# Fitting an antibody to a bacterial cytotoxin

How can one binder satisfy a surface where arginines, glutamates and nonpolar side chains lie close together? Covering a charged group costs it water, which a polar partner must replace, while nonpolar groups need a close fit. That is the problem this site on a bacterial cytotoxin poses for an antibody Fv.

Target sequence: MYKLKVPNDIAELIRNMHPYLKKKVRASLQTILSDPYSGKALKDELADLRSFRVGRFRVIYRISDQKLIEIVAIGPRENIYEETFRLLKRK

Starting design: VH: QVQLVQSGAEVKKPGASVKVSCKASGYNFKLHYIHWVRQAPGQGLEWMGRIYPYSGATKYAPRLQDRVTMTRDTSTSTVYMELSSLRSEDTAVYYCAREPLYKRGDEPPEFYWGQGTTVTVSS VL: DVVMTQSPLSLPVTLGQPASISCKSSQSLLDDDGTTYLNWFQQRPGQSPRRLIYKVSNRGSGVPDRFSGSGSGTDFTLKISRVEAEDVGVYYCMQDLDGLSTFGQGTRLEIK

Modelled complex:
């Protein structure tokens, strides 16, 4: 059974979404939890991450060896891969 | 009831900077793009850049990227566009425009435009 | 930079007749998700622009069905099946593939 880790800033983002988008995002997190490999595998510097489509938005996540799914970022497709790369580079 | 209200007209000398504001209301400010588009007198539309207010992430037109800065203040639901080293060819009407990243209800997504801000650069 | 080239730049049309505007991009606008990010905007005299068409062929809210968009890859067309007086204005294509948008030069539609 996989466990889902949602960082506080992402949880607040979801909480403040318009109800229509919030419902879709929450449904996508359930899909990821039940089928962790359903998102598209990313390449290059993002190779251990996956991307799940929610309309114009993407949910970026990582699957660990301990059956932990960590949500890394949520944002529009046009920015999200560059933003995710910058997040990983800063640590 | 989406509304974008821009700051008033500006007259500037060459070499100065201008900062135009765009105050948004009627929607979730953080989760939709704000674009800046300008139009010189008698000319076409020129895309300047856009900002994603949640993260502050920007993209700028390459020919302007050295002179343009876009910022936002989420507490006032306001975006700003600053253009430095002004030249006479920067004389234009400057528009902010909201691009929806998700739809509300059954309606197709729409752009909503500010009223425009005239910036005149003259010596 | 993706360059958007429109033709014609000036389009005088008789009322009730069809109109067709071409837009060519300097590279394919097809994203790897299968979506083509091509928009059409209309600017009536003295007004702010509005989006007519998004994703090549989808009409925006309140856009009459006499407007249609088509095309793929690098070649796109906006058609007006029967031009009406309210259609006077300037029409722009715009690409939005990588978040670096560019407009075409515009096509001025006028009634003869």
């Amino acid at each position: 059974m996989y466990k889902l880790k949602v960082p506080n800033d992402i949880a607040e983002l979801i909480r403040n979404m318009h109800p229509y988008l919030k419902k879709k995002v929450r449904a996508s997190l359930q899909t990821i939890l039940s089928d962790p490999y359903s998102g598209k595998a990313l390449k290059d510097e993002l190779a251990d991450l996956r991307s799940f489509r929610v309309g114009r938005f993407r949910v970026i996540y990582r699957i660990s060896d301990q059956k932990l799914i960590e949500i890394v970022a949520i944002g529009p497709r046009e920015n999200i891969y560059e933003e995710t790369f910058r997040l990983l580079k800063r640590k | 009831q989406v509304q974008l209200v821009q700051s008033g007209a500006e007259v500037k000398k060459p070499g100065a900077s201008v900062k135009v504001s765009c105050k948004a209301s009627g929607y979730n400010f953080k989760l939709h793009y704000i674009h800046w588009v300008r139009q010189a007198p008698g000319q076409g539309l020129e895309w300047m850049g856009r900002i994603y207010p949640y993260s502050g992430a920007t993209k700028y037109a390459p020919r302007l990227q050295d002179r343009v800065t876009m910022t936002r203040d989420t507490s006032t639901s306001t975006v700003y566009m600053e253009l430095s080293s002004l030249r006479s060819e920067d004389t234009a009407v400057y528009y902010c425009a909201r691009e929806p990243l998700y739809k509300r209800g059954d309606e197709p997504p729409e752009f909503y435009w500010g009223q425009g801000t005239t910036v005149t650069v003259s010596s | 930079d993706v360059v958007m080239t429109q033709s014609p730049l000036s389009l005088p049309v008789t009322l009730g007749q069809p109109a067709s505007i071409s837009c060519k991009s300097s590279q394919s606008l097809l994203d790897d998700d299968g979506t083509t990010y091509l928009n059409w905007f209309q600017q009536r005299p003295g007004q702010s622009p509005r989006r007519l068409i998004y994703k090549v062929s989808n009409r925006g809210s309140g856009v009459p069905d006499r407007f249609s968009g088509s095309g793929s890859g690098t070649d796109f067309t906006l058609k007006i099946s029967r031009v009406e007086a309210e259609d006077v204005g300037v029409y722009y294509c715009m690409q939005d593939l990588d978040g670096l948008s560019t407009f075409g030069q515009g096509t001025r539609l006028e009634i003869k």

All structures and binding outcomes here are computational estimates, and none has been measured. Antibody residues are marked heavy-chain or light-chain and numbered sequentially along each chain, without a standard antibody scheme. Each mutant is made from, and compared with, the current lead, initially the starting design.

## 1. Heavy-chain A57S

Heavy-chain A57, in CDR-H2, rests against target E83. Is there any binding benefit from serine here?

Result: No predicted benefit and no harm, so the lead stays. Serine touches target N79 as well as E83, and light-chain D33 gains a backbone hydrogen bond with target R53. Either small side chain seems to fit.

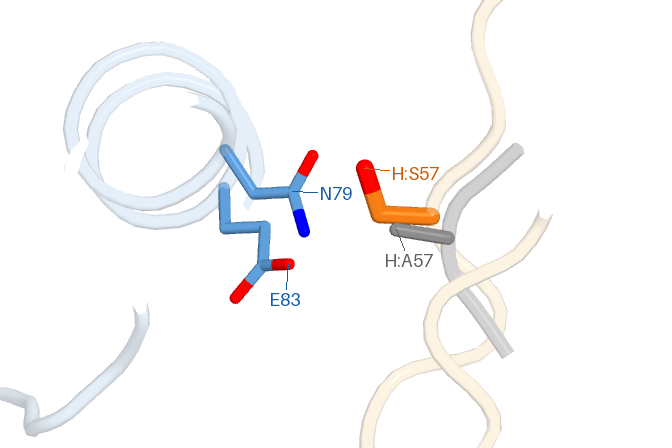
Heavy-chain A57S near target N79 and E83, with the old side chain gray, the new one orange and target residues blue. Only one of the repeated predictions is pictured each time, with dashes for its possible hydrogen bonds; the description keeps to bonds found in a majority of the models.

## 2. Heavy-chain Y52L + light-chain G99D

Heavy-chain Y52 (CDR-H2) lies against target P76, and light-chain G99 (CDR-L3) grazes target E78. Is this pair of mutations favourable for binding?

Result: No, it is predicted to be strongly unfavourable and is dropped. No reliable bound structure emerges. Leucine may lose the ring's fit against proline, and aspartate may repel E78, but their effects cannot be separated.

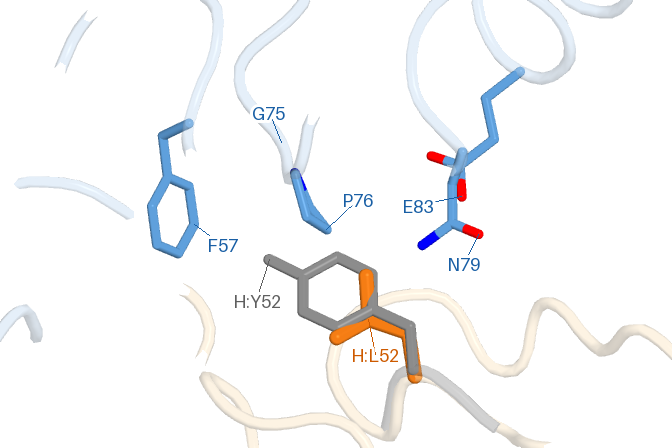
Heavy-chain Y52L, overlaid on the lead's pose, with target F57, G75, P76, N79 and E83.

## 3. Heavy-chain N28I + Y54D

Heavy-chain N28 (CDR-H1) hydrogen-bonds to the backbone of target N16, while heavy-chain Y54 (CDR-H2) leans on target L13. Does this mutant hold the target as well as before?

Result: No, it is expected to hold far less well, and the lead stands. Its placement is uncertain. Isoleucine's side chain cannot hydrogen-bond, and aspartate is a poor partner for leucine, so either mutation could be responsible.

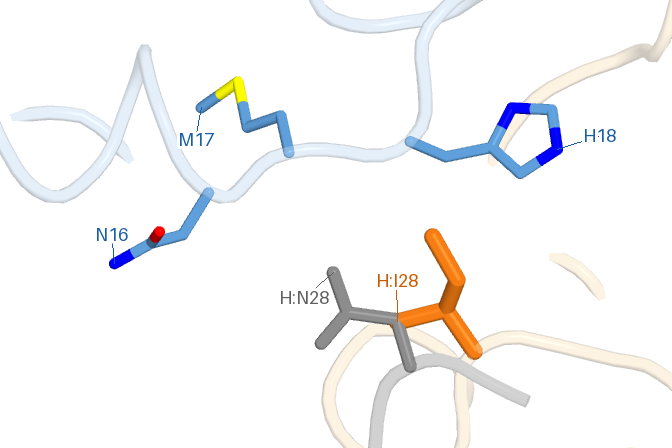
Heavy-chain N28I with target N16, M17 and H18.

## 4. Light-chain G99R

Light-chain G99 makes only glancing contact with target E78. What does arginine here do to binding?

Result: It severely impairs predicted binding, so glycine stays. The model finds no dependable docking, although arginine's charge complements E78. This turn of CDR-L3 may need glycine's small size or backbone freedom, which would also fit mutant 2.

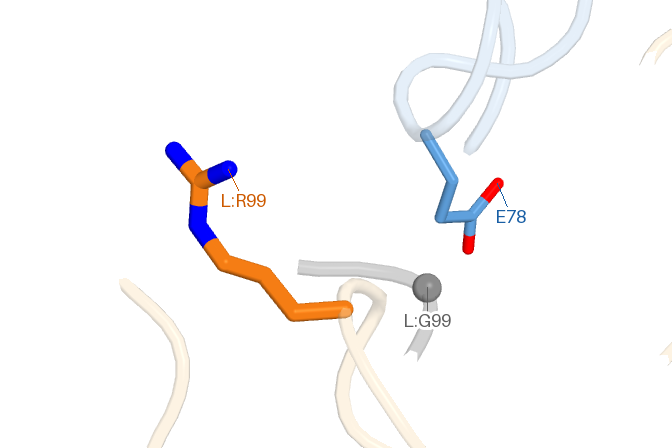
Light-chain G99R with target E78.

## 5. Heavy-chain L101D + R104M

In CDR-H3, heavy-chain L101 nestles among target R56, F57 and P76, and heavy-chain R104 contacts target H18. Does this pair bring any benefit?

Result: None. It is a large predicted liability and is discarded, with no trustworthy complex to inspect. Burying aspartate against phenylalanine and proline is plausibly costly even with R56 nearby, though R104M may contribute.

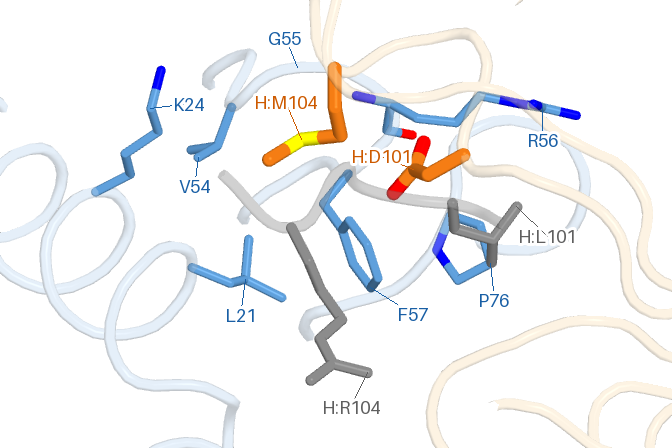
Heavy-chain L101D + R104M, overlaid on the lead's pose, with target L21, K24, V54, G55, R56, F57 and P76.

## 6. Heavy-chain Y102F

Heavy-chain Y102 (CDR-H3) sits against target H18 and L21. Is removing its hydroxyl a favourable change?

Result: No, it is computed to be very unfavourable, and tyrosine remains. The mutant cannot be placed with confidence. The contacts do not explain this, since the ring survives and tyrosine shows no hydrogen bond to the target.

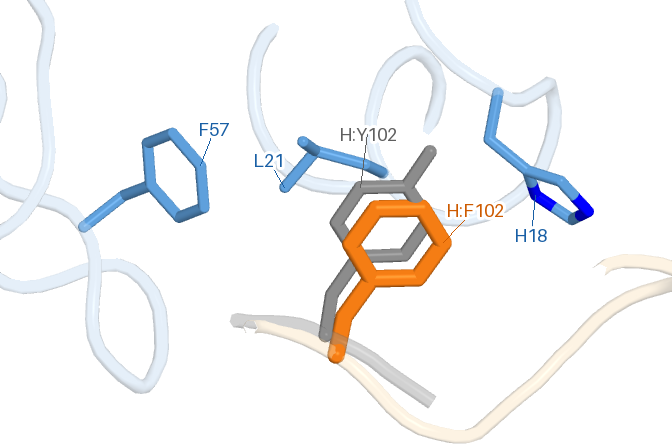
Heavy-chain Y102F with target H18, L21 and F57.

## 7. Heavy-chain R50N + E99Y

Heavy-chain R50 (CDR-H2) hydrogen-bonds to target N79, and heavy-chain E99 (CDR-H3) forms a salt bridge with target R56. Does the mutant keep its grip?

Result: No, its modelled grip is far weaker, and the lead is unchanged. No clear binding arrangement appears. Asparagine may fall short of N79, while tyrosine adds bulk and removes a charge that pairs with R56.

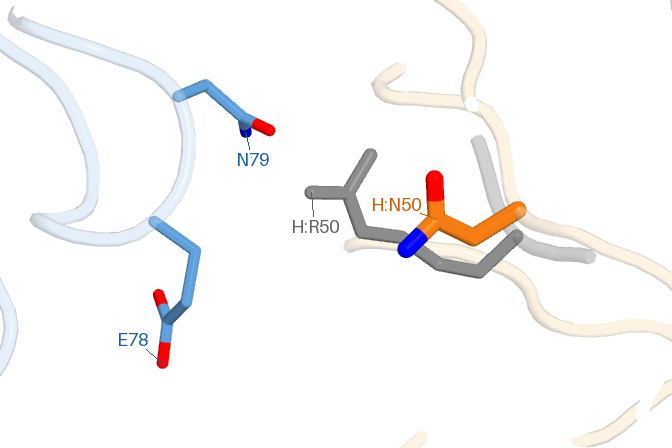
Heavy-chain R50N, overlaid on the lead's pose, with target E78 and N79.

## 8. Heavy-chain R50Y

Here heavy-chain R50, a hydrogen-bond partner of target N79, changes alone. How does tyrosine affect binding?

Result: It greatly impairs computed binding and is set aside. The bound geometry is unresolved. With both replacements in poorly ranked mutants, arginine's flexible reach, or its positive charge near target E78, probably matters.

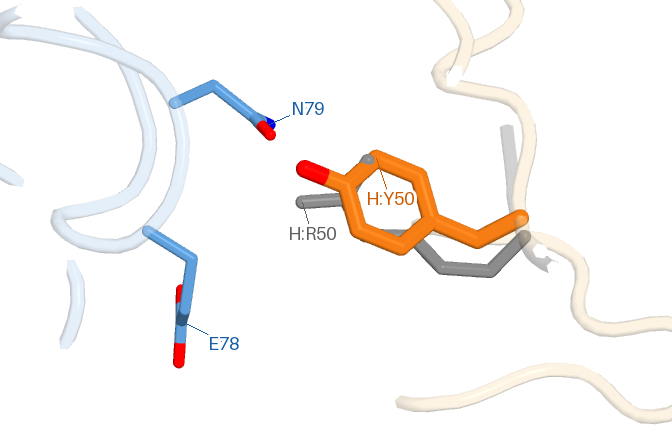
Heavy-chain R50Y, overlaid on the lead's pose, with target E78 and N79.

## 9. Heavy-chain Y52L + K59H

In CDR-H2, heavy-chain Y52 covers target P76, and heavy-chain K59 makes a salt bridge with target E82. Is anything gained by changing both?

Result: Nothing. The pair is a major predicted liability, gives no credible complex and is dropped. Histidine, shorter and mostly neutral, would probably lose the salt bridge. Y52L is shared with mutant 2, which casts suspicion on it without isolating it.

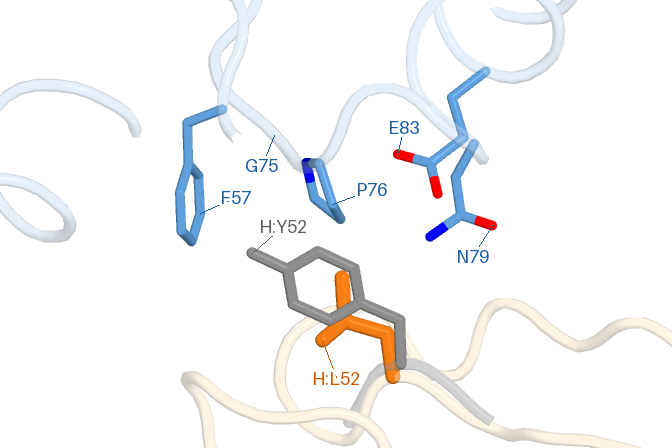
Heavy-chain Y52L, overlaid on the lead's pose, with target F57, G75, P76, N79 and E83.

## 10. Heavy-chain E99D + light-chain Y37Q

Heavy-chain E99 pairs with target R56. Light-chain Y37 (CDR-L1) lies against target R77 and hydrogen-bonds to it. Are smaller side chains at both positions favourable?

Result: Yes, they are predicted to be favourable, and this mutant becomes the current lead. Aspartate keeps the R56 salt bridge, and the backbone of heavy-chain P100 gains a hydrogen bond to R56. Glutamine only brushes R77, and light-chain D33 loses its salt bridge with target R58. The shorter acid may draw R56 toward the loop's backbone, but neither mutation can be credited alone.

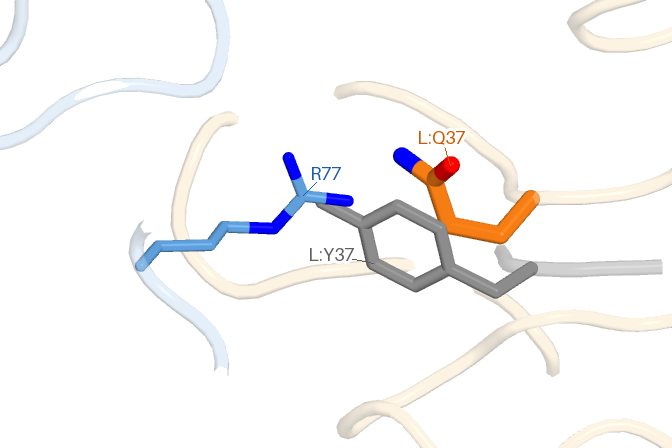
Light-chain Y37Q with target R77.

## 11. Light-chain T35E

Light-chain T35 (CDR-L1) has no lasting contact with the target. Does the antibody hold on as well with glutamate there?

Result: Yes, and even better by prediction, so T35E joins the two previous mutations in the current lead. Glutamate only skims target R53, while light-chain D33 regains its salt bridge with target R58. Extra negative charge facing these arginines may help even without a salt bridge of its own.

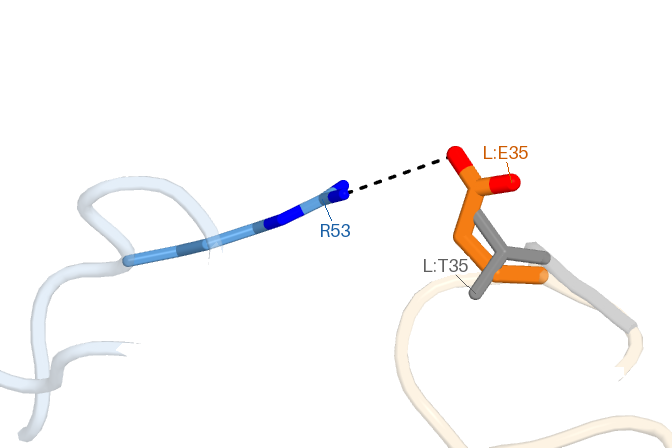
Light-chain T35E with target R53.

## 12. Heavy-chain A57S

In the current lead, heavy-chain A57 touches target N79 and E83. What does serine do in this setting?

Result: It leaves predicted binding about the same and is not kept. Serine retains only the E83 contact. As in mutant 1, its hydroxyl shows no hydrogen bond to the target.

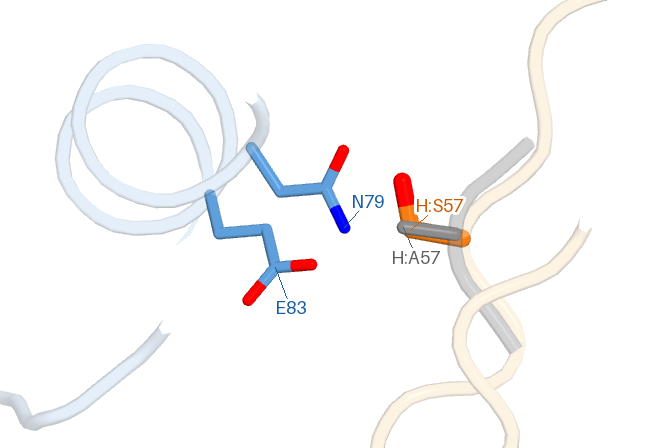
Heavy-chain A57S with target N79 and E83.

## 13. Heavy-chain A57S + light-chain Q37E

Heavy-chain A57 meets target N79 and E83, and light-chain Q37 just reaches target R77. Does this combination offer a benefit?

Result: Neither benefit nor harm is predicted, and the lead stays. Both new side chains touch those neighbours only lightly. Light-chain D33 loses a salt bridge with target R53, and light-chain D96 comes near the like charge of target E78. These shifts may offset any attraction to R77.

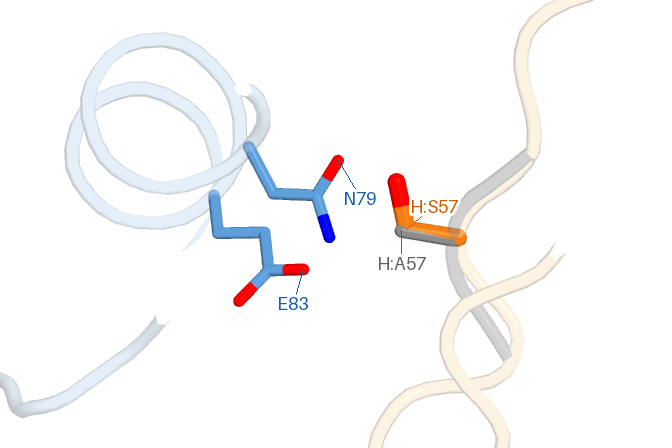
Heavy-chain A57S with target N79 and E83.

## 14. Heavy-chain Y54L

Heavy-chain Y54 rests on L13, in a target helix. Is exchanging its ring for leucine favourable?

Result: No, it is modelled as unfavourable, so tyrosine is retained. Leucine still contacts L13, which suggests that nonpolar character alone is insufficient and that the broad ring covers this surface better.

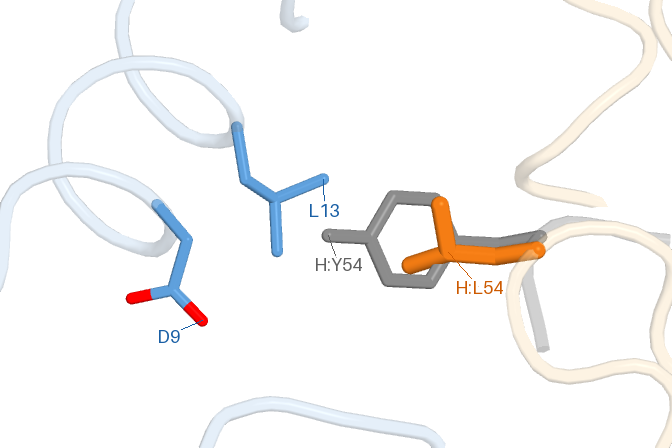
Heavy-chain Y54L with target D9 and L13.

## 15. Heavy-chain P100D

Heavy-chain P100 (CDR-H3) hydrogen-bonds to target R56 through its backbone. Does the aspartate mutant still hold the target as well?

Result: Yes, about as well by prediction, and the lead is unchanged. The hydrogen bond persists, and heavy-chain K103 gains contact with target Y20. The swap is probably tolerated because this position binds through its backbone.

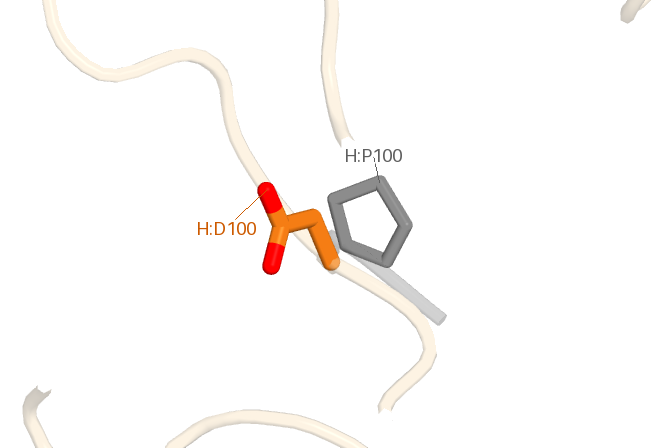
Heavy-chain P100D, with no target residue close enough to be drawn.

## The final design and what the target favours

The best design is mutant 11, carrying heavy-chain E99D + light-chain T35E + light-chain Y37Q. It is predicted to bind far better than the start, with a confidently modelled interface.

Final design: VH: QVQLVQSGAEVKKPGASVKVSCKASGYNFKLHYIHWVRQAPGQGLEWMGRIYPYSGATKYAPRLQDRVTMTRDTSTSTVYMELSSLRSEDTAVYYCARDPLYKRGDEPPEFYWGQGTTVTVSS VL: DVVMTQSPLSLPVTLGQPASISCKSSQSLLDDDGETQLNWFQQRPGQSPRRLIYKVSNRGSGVPDRFSGSGSGTDFTLKISRVEAEDVGVYYCMQDLDGLSTFGQGTRLEIK

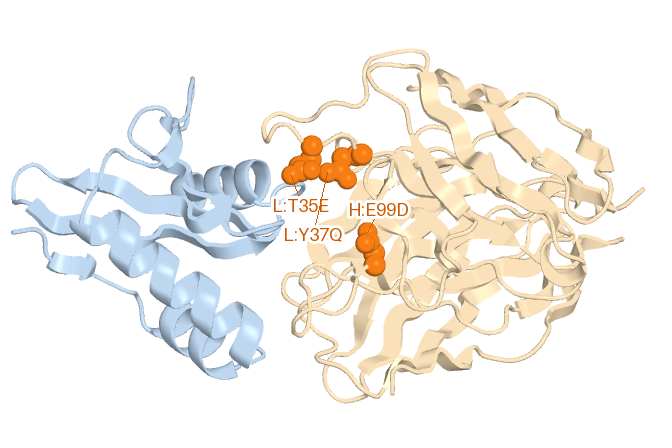
The final complex, with the target pale blue, the binder pale orange and side chains that differ from the start as orange spheres.

The predictions favour acids facing the target's arginines: heavy-chain D99 and light-chain D96 at R56, light-chain D31 at R77, and light-chain D33 at R53 and R58, with light-chain E35 nearby. More acid is no guarantee, as mutants 13 and 15 show.

They also favour aromatic and nonpolar cover: heavy-chain Y54 on target L13, heavy-chain Y102 on target H18, L21 and F57, and, on evidence from paired mutations only, heavy-chain Y52 and L101 around target P76. Target N79 is best served by heavy-chain R50 among the residues tried.

Heavy-chain position 57 tolerates serine, and heavy-chain position 100 tolerates aspartate. The predictions argue against bulk or charge at light-chain G99, against replacing heavy-chain R50, and against trimming the heavy-chain tyrosines tested, even by a single hydroxyl at Y102.